Substitutions in a minibinder against a bacterial N-acetyltransferase

The target is bacterial [ribosomal protein bS18]-alanine N-acetyltransferase.

Target sequence: MTRIFIREMTVSDIPEVTAIENESFSTPWTEASFFSEINNPASICRVALSGDSLIGYVCASCILDEGHILNLAVRPDYRRKGIGRMLALSILKELRSCGCKKIFLEVRASNTAAIRLYESAGFRMLGLMRGYYFLPKEDAVIMGLQLH

Starting binder sequence: MFEEIIEILIELYEIQIKKSEKFVEFQKEEYENSDDEDSEENFELFLEYVVLRLLRMLSNMIRNLKQIYDSDDDEVNEKLFEDFLDIFLQVAGV

This is the structural model for those sequences.
């Protein structure tokens, strides 16, 4: 059984990360987006590895005491194995270490798997941004978590 | 070119402020019509989220403008601005 471990995302990871992103989202981040986040001092970007294989990633930011999970994906053939939850809990630990008291995210209203994942991590629904997403047009569910 | 970029970015940000006002107005009506005991707290957190989102957008705009300001290469500056627009439009949900 191959161990899963999480490390910082580097520029050399961007092609593999982008490939997963393109398979995962209808409006994917670009390579420029990932490059910008890696170079942003406010951001925390991590990848999950199974052996030498990059299988998932998460990007978040912390501004003052407020965190934002910006992107999280798991390679399709590794889904439903707890890796998404592992990435979510890992990034929450990092954000707590940065002094975040509150953490937010957006998710497509139809993405019930992600909503359940974040609920299991302690997030709750705060409201909607109607028509936030594109291709197709869809509401965003805004979720939040208060840390103690 | 730099002045034109600033004007475009200001217009884009003003659009995001107006969109944010509409998001907040909708959620305020939901809060005011709700019997949920957590609705006021959820609305206050939603407002904090909206402010955080606008601050992130502004921070990214300033970083992009600084990169362009520090560069004399028109091709690099054009690519930097195009890359920023792609990122901005993605975050803005357009």
């Amino acid at each position: 059984m191959t161990r899963i471990f999480i490390r910082e995302m580097t520029v050399s990871d961007i092609p593999e990360v982008t490939a997963i992103e393109n398979e995962s989202f209808s409006t994917p981040w670009t390579e420029a987006s990932f490059f910008s986040e890696i170079n942003n001092p406010a951001s925390i970007c991590r990848v999950a590895l199974s052996g030498d294989s990059l299988i998932g990633y998460v990007c978040a930011s912390c501004i003052l005491d407020e965190g934002h999970i910006l992107n999280l994906a798991v390679r399709p053939d590794y889904r439903r194995k707890g890796i998404g939850r592992m990435l979510a809990l890992s990034i929450l630990k990092e954000l707590r270490s940065c002094g975040c008291k509150k953490i937010f995210l957006e998710v497509r209203a139809s993405n019930t798997a992600a909503i359940r994942l974040y609920e299991s991590a302690g997030f709750r629904m705060l409201g909607l941004m109607r028509g936030y997403y594109f291709l197709p047009k869809e509401d965003a569910v805004i979720m939040g978590l208060q840390l103690h | 070119m730099f002045e034109e970029i600033i004007e475009i970015l200001i217009e884009l940000y003003e659009i995001q402020i107006k969109k944010s006002e509409k998001f907040v107005e909708f959620q305020k009506e939901e809060y005011e019509n709700s019997d949920d005991e957590d609705s006021e707290e959820n609305f206050e957190l939603f407002l904090e989220y909206v402010v955080l989102r606008l601050l992130r957008m502004l921070s990214n705009m300033i970083r992009n403008l600084k990169q362009i300001y520090d560069s004399d290469d028109d091709e690099v500056n054009e690519k930097l601005f195009e890359d920023f627009l792609d990122i901005f439009l993605q975050v803005a949900g357009v």

All structures and binding outcomes described here are computed predictions rather than measurements.

The first candidate, Q27->Y + R53->W + Q90->R, scores far below the starting binder, which remains the template. In that template, Q27 in helix 1 hydrogen-bonds to the target's L128 backbone, R53 in helix 2 rests on target M129, and Q90 in the C-terminal tail hydrogen-bonds to target P28 and S33. The bulkier replacements yield no reliable pose, so the cause cannot be located.

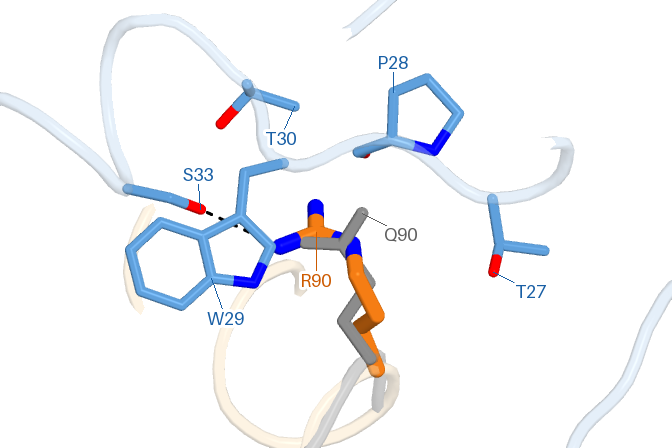
Q90->R near target P28, W29 and S33, with the old side chain gray, the new one orange and target residues blue. Only one of the repeated predictions is pictured each time, with dashes for its possible hydrogen bonds; only those that persist from model to model count as bonds in the text.

Q27->R + F46->D + E48->M also scores far below the template, with no dependable placement. F46 in helix 2 normally covers target G127, L128, M129 and I142, while E48 pairs with target K102. Putting a charge on that greasy patch is plausibly costly, though the other substitutions may contribute.

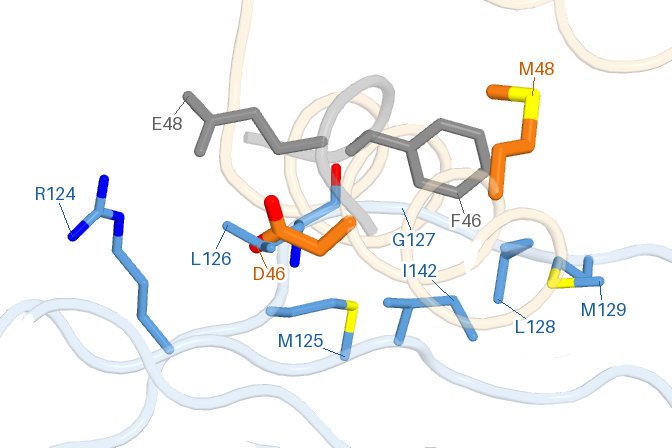
F46->D and E48->M, laid onto the earlier pose, with target R124 to M129 and I142.

E48->W + L52->S + Q90->F scores below the template. Tryptophan touches target K102 but cannot form a salt bridge. Serine, in helix 2, hydrogen-bonds to target E66 but gives up leucine's packing on I63 and H68. Binder R56 also loses its salt bridge to target E37. F90's contact with the target's T27 to W29 loop evidently does not compensate.

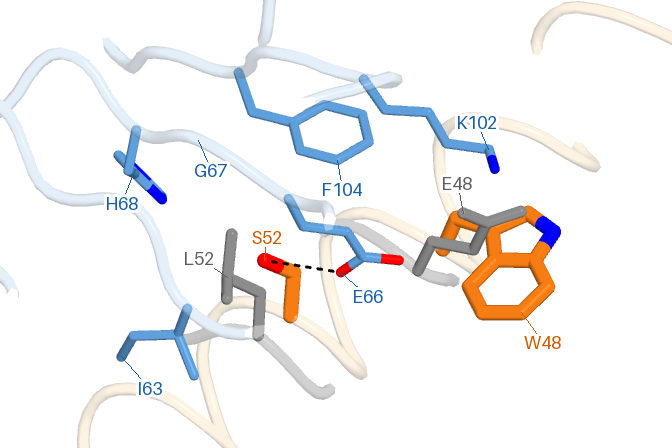
L52->S and E48->W beside target I63, E66, H68, K102 and F104.

V91->F scores level with the template and is not kept. This tail residue trades a backbone hydrogen bond to target Y132 for packing on target W29, apparently an even exchange.

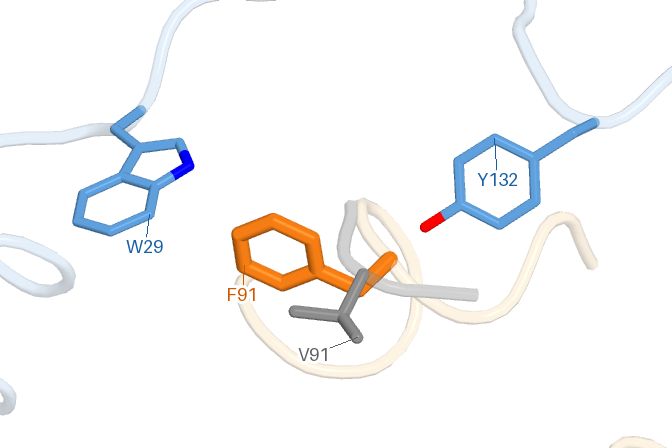
V91->F with target W29 and Y132.

With Q90->A, the score is again about unchanged. Alanine drops glutamine's hydrogen bonds and its contact with target W29, suggesting that these add little to predicted affinity.

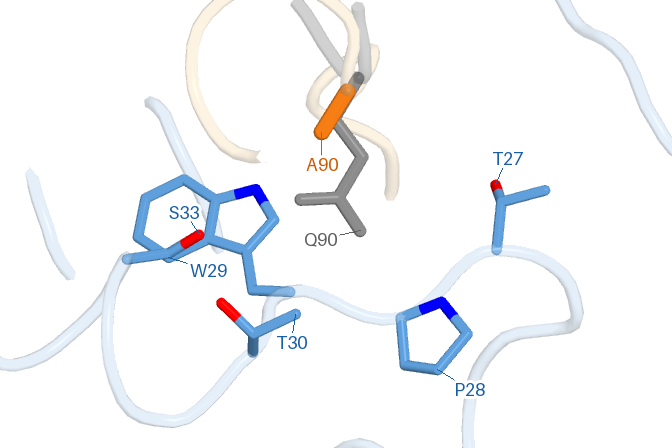
Q90->A beside target P28, W29 and S33.

F23->D + E48->D + G93->Q scores above the template and replaces it. In helix 1, D23 adds a salt bridge and a hydrogen bond to target R130, where phenylalanine only packed. The shorter D48 retains the bridge to target K102 and touches F104. In the tail, G93 only grazed the target, whereas Q93 lies against F25, W29 and N71, hydrogen-bonds to T27, and pairs its backbone with those of L70 and L72. Anchoring the tail is an appealing explanation, but no substitution is tested alone.

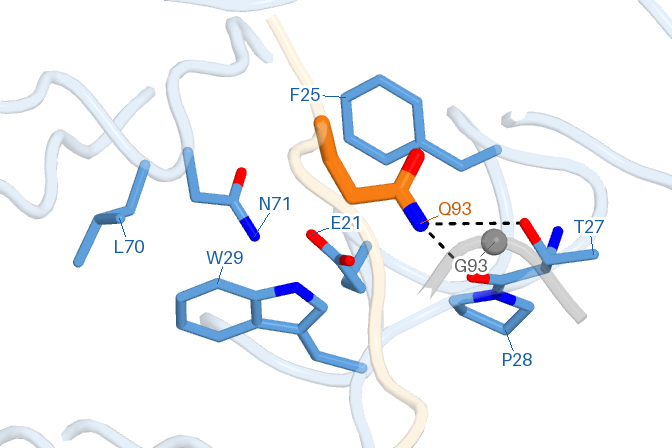
G93->Q, with the old binder laid onto the new pose, among target F25, T27, W29, L70 and N71.

N64->F scores above this new template and is carried forward in turn. Neither side chain at this helix 2 position makes steady contact with the target, and the small shifts elsewhere do not explain the gain. An effect on the binder's own fold is possible.

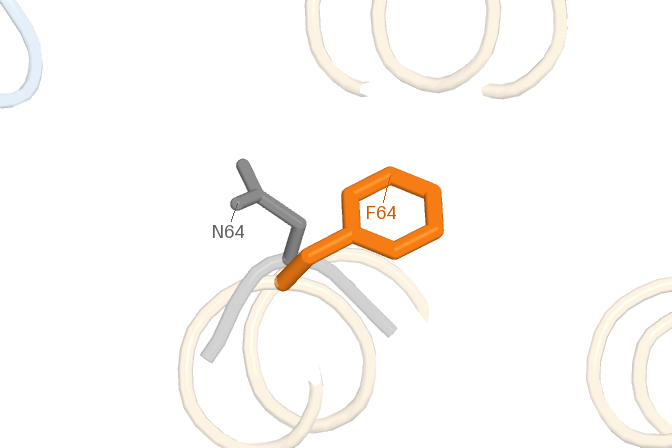
N64->F, with no target residue near enough to draw.

Y49->M + R63->K + V94->I scores below the template. In helix 2, methionine keeps the nonpolar contacts with target F104, M129 and I142 but loses E106. Lysine only brushes target S36 and N40, without arginine's hydrogen bond to the S36 backbone. At the tail's end, isoleucine exchanges target N71 for L105. Either helix 2 loss could matter.

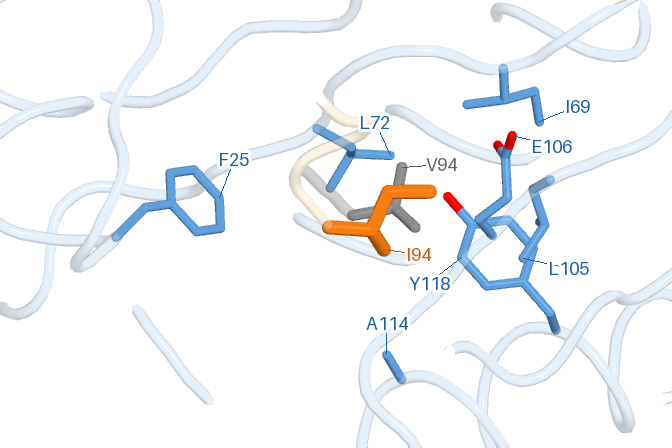
V94->I among target L72, L105, A114 and Y118.

On its own, R63->E scores below the template. Arginine hydrogen-bonds to the target's S36 backbone and rests on N40, while glutamate makes no lasting contact. A long hydrogen-bond donor seems to suit this spot, and a carboxylate cannot donate to a backbone carbonyl.

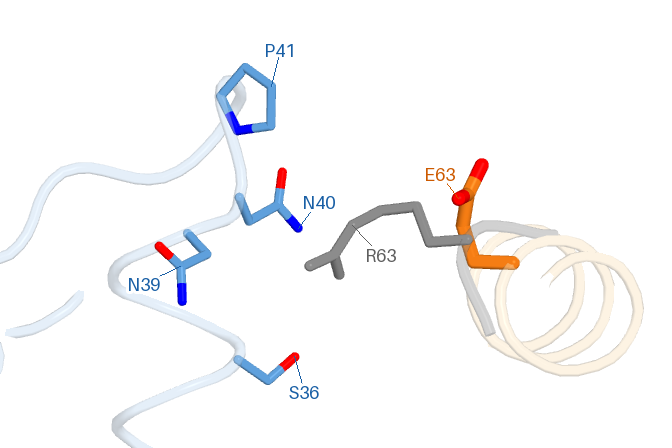
R63->E near target S36, N39 and N40.

Y49->F scores on a par with the template, so tyrosine stays. The ring still sits on target F104, E106, M129 and I142, but the hydrogen bond to E106 is gone. Packing therefore appears to matter more than the hydroxyl.

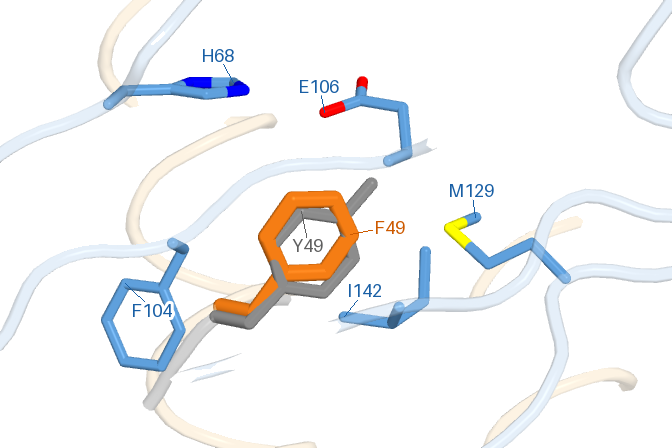
Y49->F against target F104, E106, M129 and I142.

The candidate L45->F + L52->G + R63->E scores below the template. F45 in helix 2 extends leucine's contacts to target R124, G144 and L145, but glycine abandons target I63, H68 and F104, and E63 again loses contact. Since R63->E is unfavorable alone, the other substitutions cannot be judged separately.

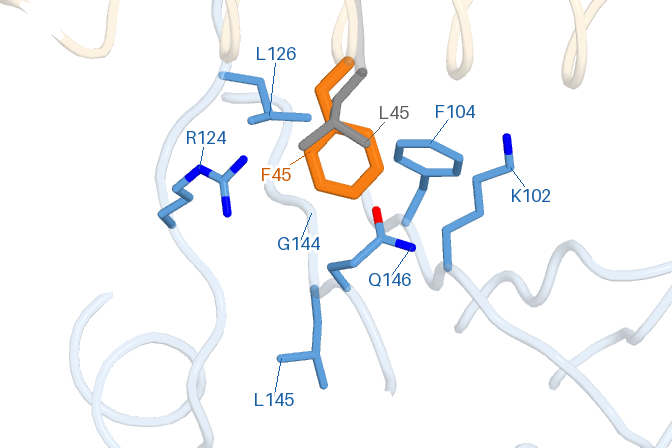
L45->F with target K102, F104, R124, L126 and Q146.

For Q16->V, the score stays about even, and the template is unchanged. This helix 1 position has no steady target contact with either residue, which fits its tolerance of the swap.

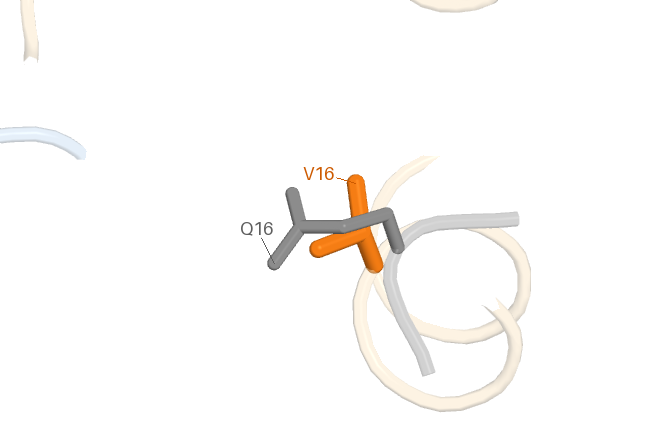
Q16->V, with no target residue within drawing range.

Q27->T + F46->T + L52->H scores far below the template and gives no trustworthy pose. Threonine may be too short to reach the target's L128 backbone from position 27 or to cover M129 and I142 from position 46. Histidine brings polarity to leucine's seat on target I63 and F104. Any of these could be responsible.

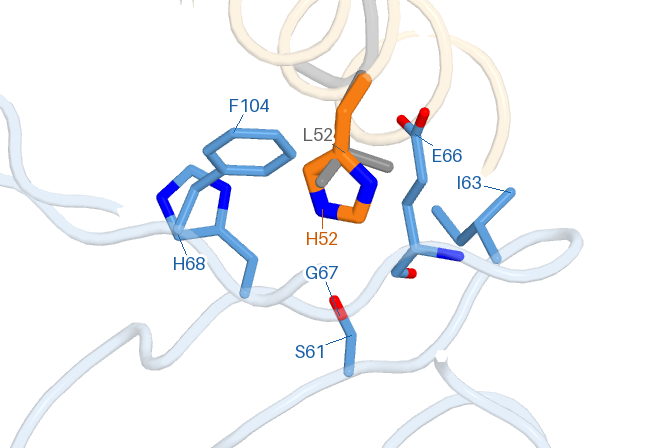
L52->H beside target I63, E66, H68 and F104.

R63->Y + Q90->V + A92->V likewise scores far below the template. Tyrosine loses arginine's hold on target S36 and N40, while V90 still touches target W29. In the tail, V92 keeps alanine's contacts with target L70, E106, Y132 and Y133 and adds H68. Branching might crowd this site, but the contacts do not account for so large a drop.

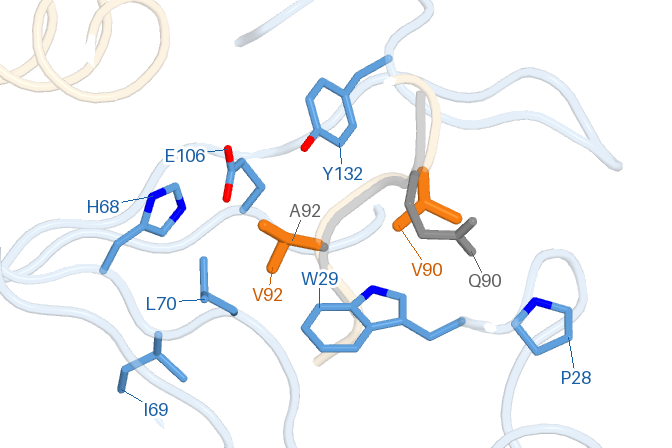
A92->V and Q90->V among target W29, H68, L70, E106 and Y132.

With R56->K + Q90->Y + Q93->N, the candidate scores far below the template. K56 in helix 2 still lies on target I63 and L70 but loses the salt bridge to E37, and Y90 stays on target W29. N93 preserves the backbone pairing and gains a hydrogen bond to target E21 while leaving N71. Binder R63 and V94 also lose hydrogen bonds, so the damage may be spread across helix and tail.

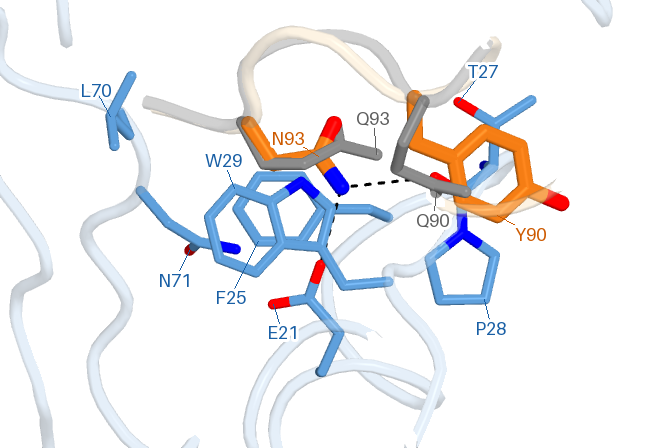
Q93->N and Q90->Y near target E21, F25, T27, W29 and N71.

V76->E scores about the same as the template and is not adopted. Neither valine nor glutamate at this helix 3 position steadily touches the target, so the new charge presumably has little to influence.

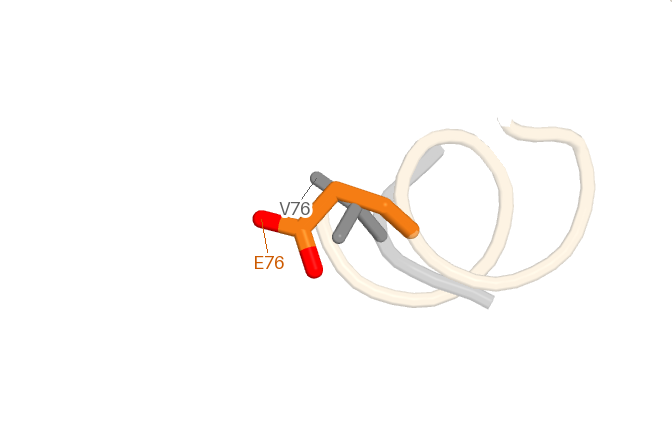
V76->E, with no target residue close enough to show.

The best design carries F23->D + E48->D + N64->F + G93->Q. It scores above the starting binder, and its interface is predicted with confidence.

Final binder sequence: MFEEIIEILIELYEIQIKKSEKDVEFQKEEYENSDDEDSEENFELFLDYVVLRLLRMLSNMIRFLKQIYDSDDDEVNEKLFEDFLDIFLQVAQV

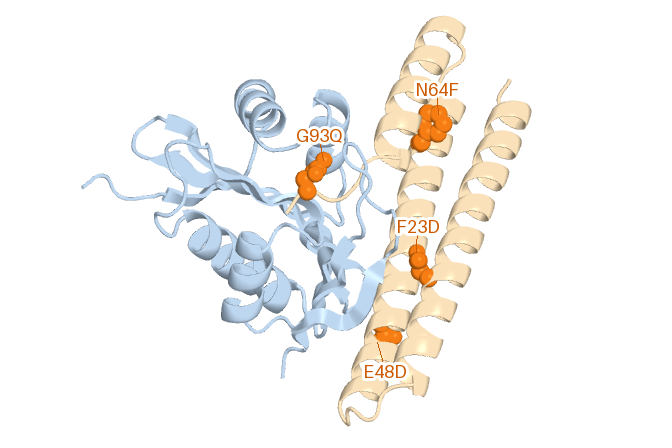
The final complex, with the target pale blue, the binder pale orange and side chains that differ from the start as orange spheres.

The predictions favor a nonpolar face on binder helix 2, with L45, F46, an aromatic ring at 49 and L52 covering target I63, F104, L126, M129 and I142. Around it, they favor complementary polar groups: acids at binder 23 and 48 near target R130 and K102, Q27 at the target's L128 backbone, R56 opposite target E37, and R63 reaching target S36 and N40. In the tail, they favor a small A92 and a Q93 whose backbone pairs with target L70 and L72. Phenylalanine is preferred to asparagine at binder 64, for reasons the interface does not reveal.

Binder positions 16, 76, 90 and 91 tolerate the single substitutions tried. The clearest thing to avoid is glutamate at 63. Small or polar residues at 46 and 52, replacement of Q27 or R56, and loss of the acid at 48 also accompany weaker predicted binding, although that evidence comes only from combined substitutions.